Designing a minibinder against the Sigma D regulator

The binder covered a mostly helical surface of the Sigma D regulator from Gammaproteobacteria, where leucines and aromatic side chains lay among polar and acidic residues beside a loop. The binder had 64 residues, and its second helix made most of the contacts.

Target sequence: MLESCKTAKERWGGVSEIIDRWLNERQALLVIYCKLSGLNAFDSEVDSEVLPEKIQAFCQILVDYISAGHFEVYEQLLKEGKEFNDGGLELAGKIYPKIQATTEMLLNFNDKFDTAAHCNELIDQFPSQLSVVGQALEERFTLEDQLIEVLHNAHKELVV

Starting binder: SEEGWEKEAREEIFKNLKKRLGPKADEINVRITARLFVKTAKQRGASSKEEALEIYEEMAKELQ

Structure prediction before any mutation:
Amino acid sequence: MLESCKTAKERWGGVSEIIDRWLNERQALLVIYCKLSGLNAFDSEVDSEVLPEKIQAFCQILVDYISAGHFEVYEQLLKEGKEFNDGGLELAGKIYPKIQATTEMLLNFNDKFDTAAHCNELIDQFPSQLSVVGQALEERFTLEDQLIEVLHNAHKELVV
Amino acid sequence: SEEGWEKEAREEIFKNLKKRLGPKADEINVRITARLFVKTAKQRGASSKEEALEIYEEMAKELQ
């Protein structure tokens, strides 16, 4: 495999680049969440068009972030954890079900606010639903940071 | 568990967000947002209130 031809330092650096790009998306997600936190739900016809667009933009970034985690980043972290075999995989096994629970909560938000019509229908619920999303993101970021620390950052000095 | 500098940074960020977002912003969501900003700053290497606020200000430029 092409990866078997690389040094440990090169493989570690490749995973860091994947994590960095993903964390840039996390920051973009946070900025949009913040903007949504400032929106007023009781507004004019302009707000009835602008708010659904902003909610749907948030939902798209949210799905992209979730997907990159499940289908790229977590797999790379697990692969590195297997290489070092230092107990990180056991911790990851305990964390992953908790991450999956937050995925279900976050995708439920996306399902509720998937169209402009649903956004307008459910607008009175939006502040409370945004709070549920924020709490799920807070938990998820904590869990993901634990994975990064144990499966990746802890190895930095070992690959010099 | 939250260190002292994290709590101080969170309270400063919360006050700043309330000012930026205005009086109609949902307080619960603004408090959650402040916690997310501190967590993100810490992930980016902040280890003091001053470092966290600096990182927050960089991110907050996008809120204009």
């Amino acid at each position: 495999m092409l990866e078997s031809c690389k040094t440990a330092k090169e493989r570690w650096g490749g995973v860091s680049e994947i994590i960095d790009r993903w964390l840039n998306e996390r920051q973009a997600l946070l900025v949009i969440y913040c903007k949504l936190s400032g929106l007023n739900a009781f507004d004019s016809e302009v707000d009835s068009e602008v708010l659904p667009e902003k909610i749907q933009a948030f939902c798209q970034i949210l799905v992209d972030y979730i997907s990159a985690g499940h289908f790229e980043v977590y797999e790379q972290l697990l692969k590195e954890g297997k290489e070092f075999n230092d107990g990180g995989l056991e911790l990851a096994g305990k964390i992953y079900p908790k991450i999956q629970a937050t995925t279900e909560m976050l995708l439920n938000f996306n399902d509720k606010f998937d169209t402009a019509a649903h956004c307008n229908e459910l607008i009175d619920q939006f502040p409370s639903q945004l709070s549920v999303v924020g709490q799920a993101l807070e938990e998820r970021f904590t869990l993901e940071d634990q994975l990064i620390e144990v499966l990746h950052n802890a190895h930095k000095e070992l690959v010099v | 568990s939250e260190e002292g500098w994290e709590k101080e940074a969170r309270e400063e960020i919360f006050k700043n967000l309330k000012k930026r977002l205005g009086p109609k912003a949902d307080e619960i969501n603004v408090r959650i947002t402040a916690r997310l900003f501190v967590k993100t700053a810490k992930q980016r290497g902040a280890s003091s209130k001053e470092e966290a606020l600096e990182i927050y200000e960089e991110m907050a430029k996008e809120l204009q």

Binding was never measured; all structures and outcomes here were computed predictions. Each candidate carried one edit to the template, the best design up to that point, and an edit was carried forward only where stated.

The first candidate, M59Y, replaced a methionine in binder helix 3 that rested against target Gln27. Predicted binding went down. The tyrosine hydrogen-bonded to Gln27 and reached target Leu30, but binder Thr40 lost contact with that leucine, so the ring may have disturbed existing packing.

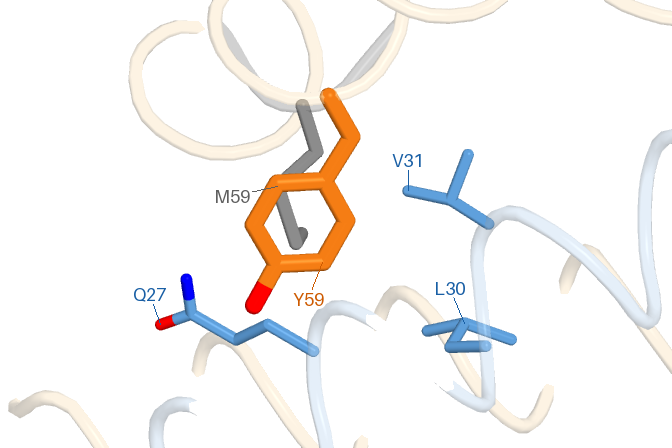
M59Y near target Gln27 and Leu30, with the old side chain gray, the new one orange and target residues blue. The close-ups each come from a single predicted structure, whose polar contacts are dashed; the discussion ignores those that don't recur across predictions.

L36V shortened a helix 2 leucine nestled among target Leu30, Tyr33, Leu137, Glu138 and Phe141. Relative to the template, it was predicted to be highly detrimental to binding. Valine no longer reached Tyr33 or Leu137, probably leaving this largely hydrophobic pocket underfilled.

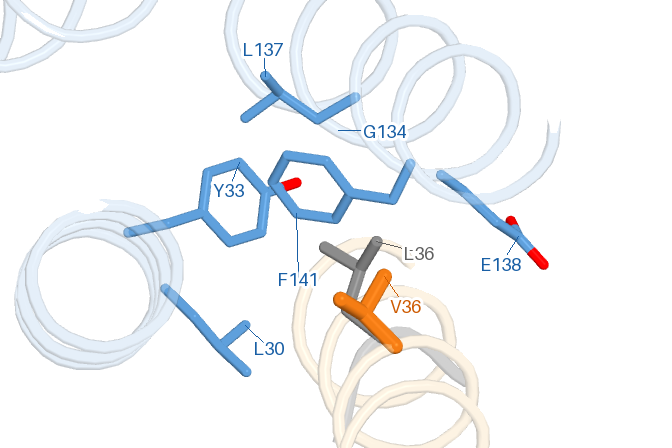
L36V among target Leu30, Tyr33, Leu137 and Phe141.

Q43P changed a helix 2 glutamine that touched target Leu23 and hydrogen-bonded to target Asp145. In the model, it appeared to leave the binder worse at binding. Proline touched both residues without the hydrogen bond, and may also have strained the helix.

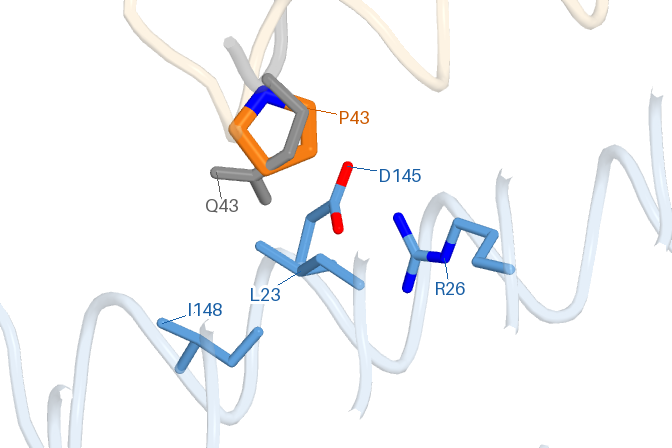
Q43P beside target Leu23 and Asp145.

K24S replaced a binder loop lysine lying against target Asn40. The variant's modelled grip was about as tight as before. Serine kept the contact and added a backbone hydrogen bond, suggesting that the long, charged side chain was dispensable.

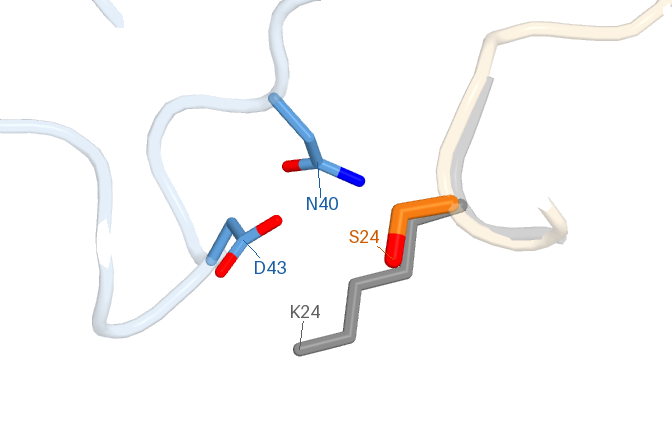
K24S near target Asn40 and Asp43.

L36Q put a polar amide where binder Leu36 met the target pocket around Tyr33, Leu137 and Phe141. Computed binding fell sharply. Glutamine touched target Leu30 and hydrogen-bonded to target Glu138 but lost the rest of the pocket. A polar bond apparently could not replace hydrophobic burial.

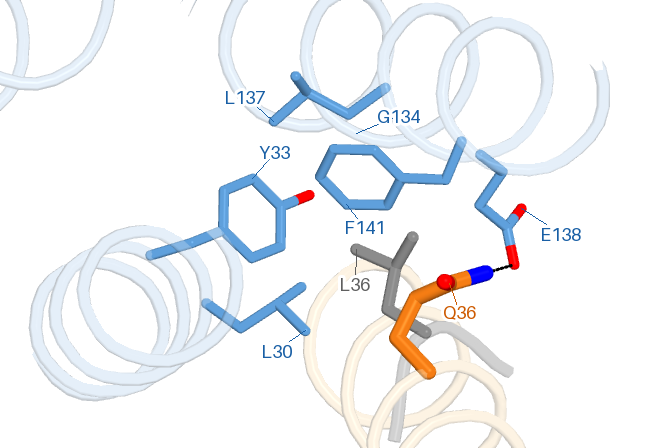
L36Q among target Leu30, Tyr33, Glu138 and Phe141.

N29E altered a helix 2 asparagine that touched target Ser37, Leu130 and Ser131 and hydrogen-bonded to target Tyr33 and the backbone of Pro127 and Ser131. The edit was expected to harm binding severely. Glutamate kept these contacts except the Pro127 bond, plausibly because a carboxylate cannot donate hydrogen to a backbone carbonyl. Its length and charge may have added to the cost.

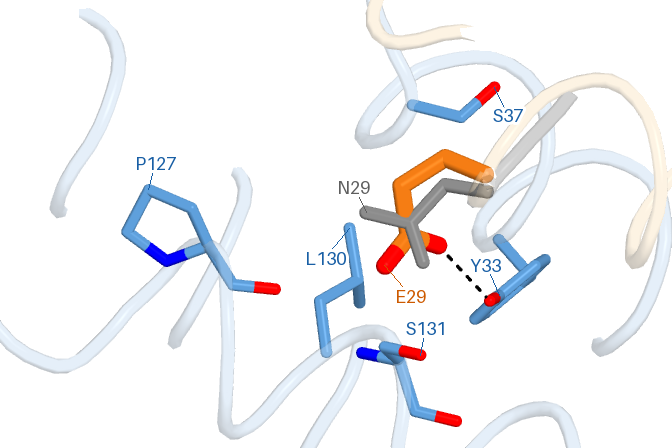
N29E near target Tyr33, Pro127 and Ser131.

Q43F put a ring in place of the binder glutamine that met target Leu23 and Asp145. The modelled binder appeared worse at binding. Phenylalanine touched both and reached target Ile148 but, like proline, could not hydrogen-bond to Asp145, suggesting that this site suited a polar residue.

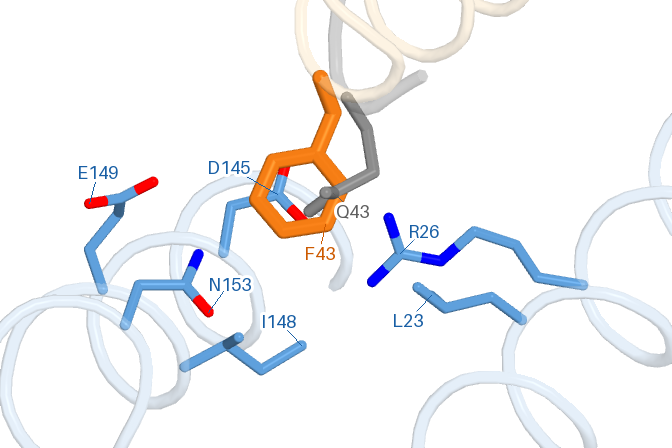
Q43F beside target Leu23, Asp145 and Ile148.

K24A trimmed the binder lysine beside target Asn40 to a methyl group. The predicted grip was essentially no tighter or looser. Alanine only grazed Asn40, while binder Ala25 met target Gly38, again implying a tolerant position.

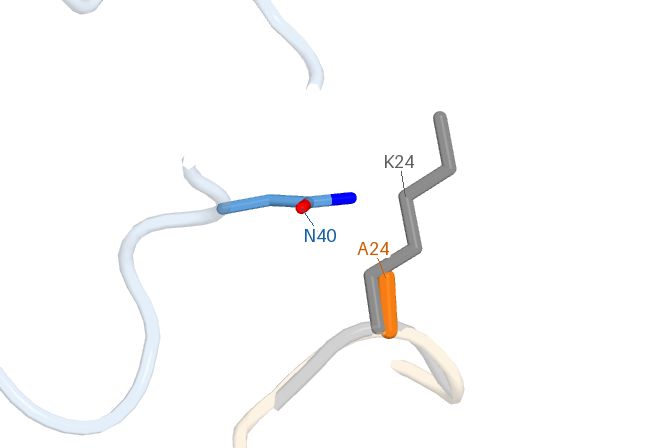
K24A next to target Asn40.

L17F enlarged a helix 1 leucine that just brushed target Cys34. Predicted binding dropped steeply. Phenylalanine settled against Cys34, but binder Phe37 lost its own contact there, so the rings may have competed for space.

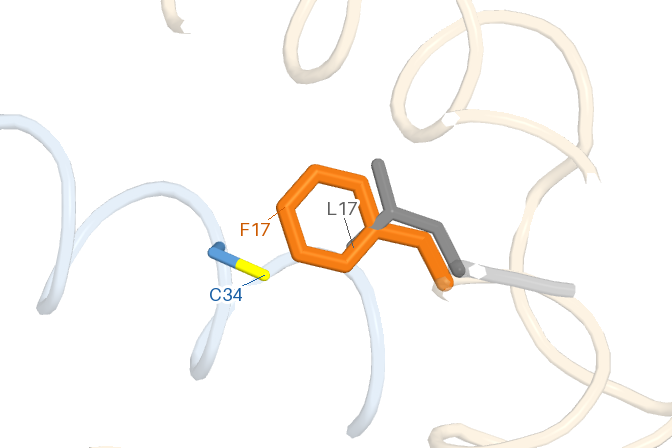
L17F beside target Cys34.

L21M replaced a helix 1 leucine resting on target Gly38. It was computed to be strongly detrimental to binding. Methionine also reached target Cys34 and Ser37, while binder Thr33 parted from target Tyr33. These contacts did not readily explain so large a loss.

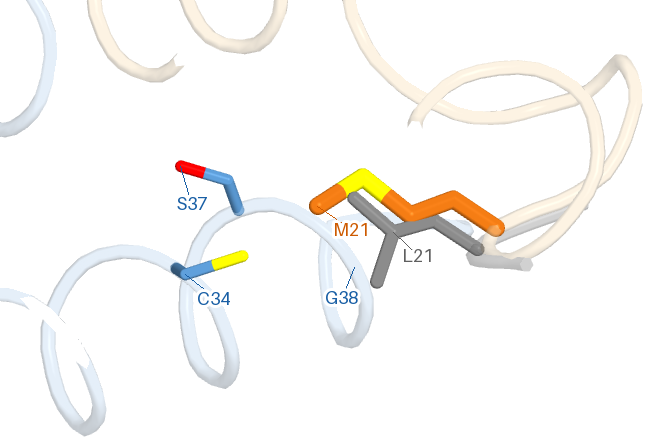
L21M near target Cys34, Ser37 and Gly38.

L17G removed the binder side chain that skimmed target Cys34. In the model, it left the binder far worse at binding. Glycine made no lasting target contact, and binder Thr33 lost its hydrogen bond to target Ser37. Together with L17F, this suggested that leucine's size helped position the binder's helices.

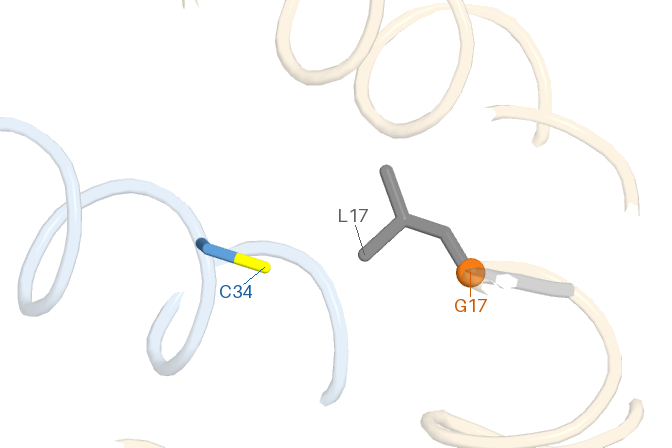
L17G near target Cys34.

N29L exchanged the binder asparagine bonded to target Tyr33, Pro127 and Ser131 for a nonpolar residue of similar size. The computed grip was looser than before. Leucine still lay against target Ser37, Leu130 and Ser131 but made no hydrogen bonds, the likely source of the loss.

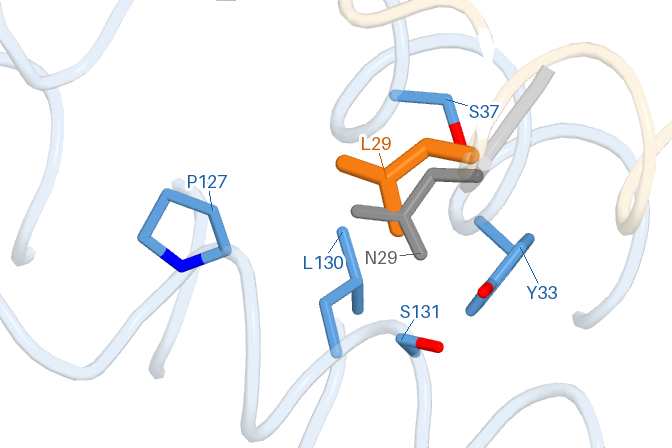
N29L among target Tyr33, Ser37, Leu130 and Ser131.

D26S changed a binder loop aspartate in faint contact with target Ser37 and Pro127. Modelled binding went down. Serine brushed only Ser37, and binder Asn29 lost its hydrogen bond to target Tyr33, hinting that the aspartate had helped orient Asn29.

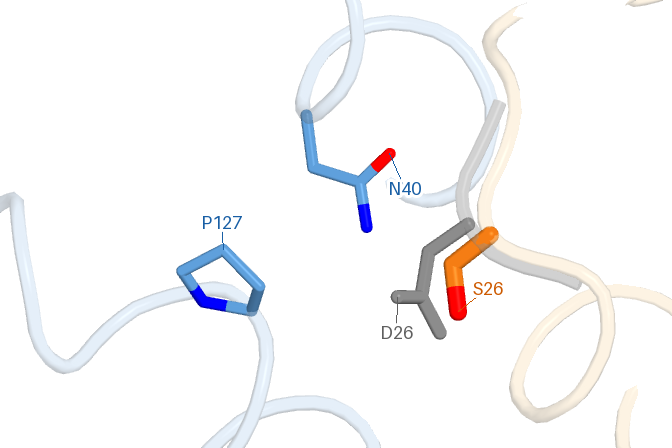
D26S near target Asn40 and Pro127.

T33S removed a methyl group from a helix 2 threonine that touched target Tyr33 and Cys34 and hydrogen-bonded to target Ser37. It was predicted to benefit binding, and this candidate became the template. Serine kept those contacts, while binder Leu17 and Ala25 settled against target Cys34 and Gly38, respectively, and binder Asp26 formed a backbone hydrogen bond with target Ser37. The smaller residue perhaps allowed closer seating, although binder Leu63 lost contact with target Lys35.

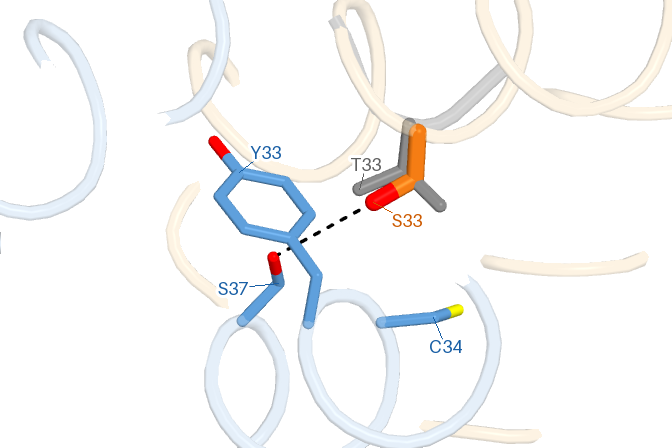
T33S beside target Tyr33, Cys34 and Ser37.

N29H, made on the new template, replaced the binder asparagine hydrogen-bonded to target Tyr33, Ser37, Pro127 and Ser131. The modelled binder appeared much worse at binding. Histidine bonded to Pro127 and Ser131 but not Tyr33 or Ser37, and binder Asp26 lost its new backbone bond. The ring was probably too bulky.

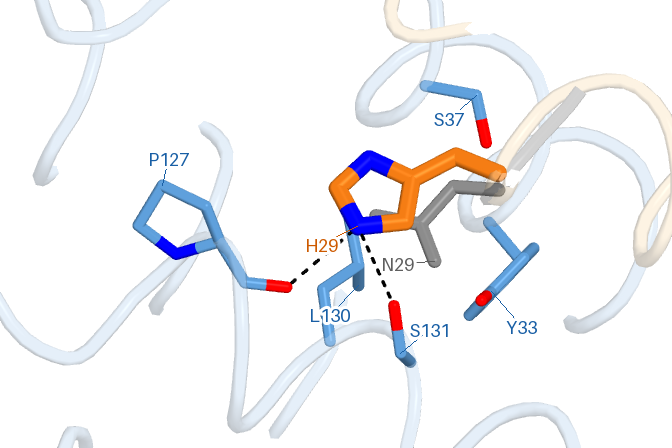
N29H among target Tyr33, Ser37, Pro127 and Ser131.

E62D shortened a helix 3 glutamate that touched target Val31 and hydrogen-bonded to target Gln27 and, through backbone, Lys35. The expected grip stayed about the same. Aspartate lost only the Gln27 bond, which apparently contributed little.

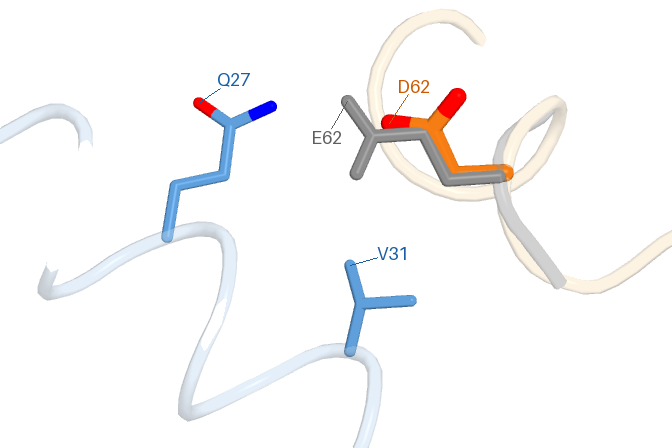
E62D near target Gln27 and Val31.

I28T replaced a helix 2 isoleucine that scarcely reached target Ser131. Predicted binding went up, and the edit joined T33S in the template. Threonine made the same marginal contact, so the interface offered no explanation for the gain.

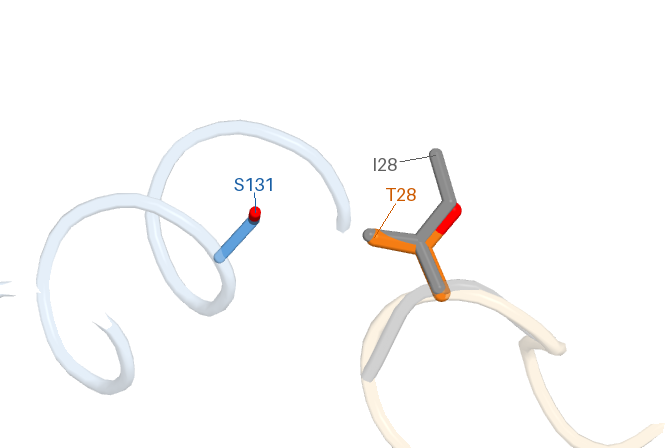
I28T next to target Ser131.

L36F enlarged the binder leucine in the pocket lined by target Leu30, Tyr33, Leu137 and Phe141. Relative to the template, it was expected to weaken binding. Phenylalanine kept the pocket contacts and added target Gly134, but binder Lys39 lost contact with target Glu138, and binder Lys24 lost a salt bridge to target Asp43. The ring may have overfilled the site.

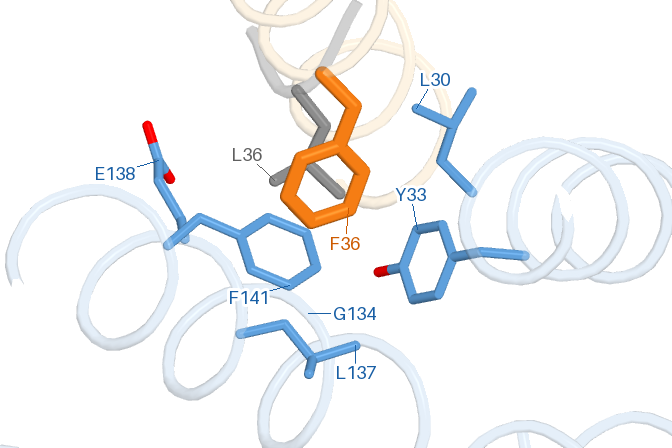
L36F among target Leu30, Tyr33, Gly134 and Phe141.

N29F placed a large nonpolar ring where binder Asn29 hydrogen-bonded to target Tyr33, Ser37, Pro127 and Ser131. The predicted grip was far looser. Phenylalanine lay in the same site without those bonds, and the binder loop lost contacts with target Ser37, Gly38 and Asn40. Since leucine had cost less, bulk probably compounded the missing bonds.

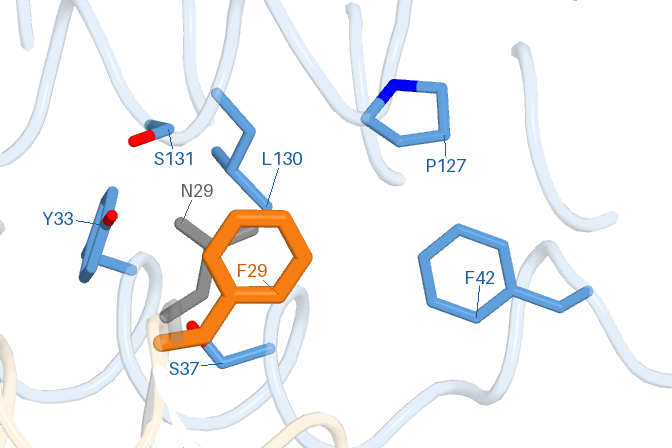
N29F among target Tyr33, Ser37, Pro127 and Ser131.

The best design was I28T+T33S, which had a confidently modelled interface and was predicted to bind far better than the start.

Final binder: SEEGWEKEAREEIFKNLKKRLGPKADETNVRISARLFVKTAKQRGASSKEEALEIYEEMAKELQ

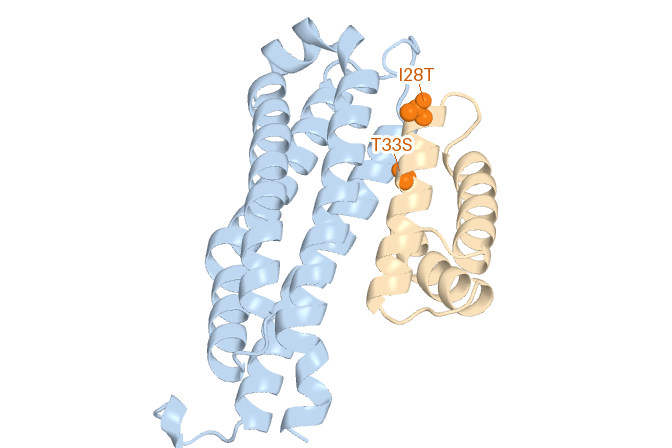
The final complex, with the target pale blue, the binder pale orange and the I28T+T33S side chains as orange spheres.

Overall, the predictions favored an interface carried by binder helix 2, with leucine at position 36 filling the hydrophobic pocket and asparagine at 29 bonding to target Tyr33 and nearby backbone. They preferred small polar residues at binder positions 28 and 33, threonine and serine respectively. Glutamine was favored at 43, although its hydrogen bond to target Asp145 was absent from the final model. Binder Leu17, Leu21 and Asp26 were best retained, whereas positions 24 and 62 tolerated the shorter residues tried. The changes to avoid were a smaller, polar or aromatic residue at 36, a charged, bulky or nonpolar one at 29, proline or phenylalanine at 43, and tyrosine at 59.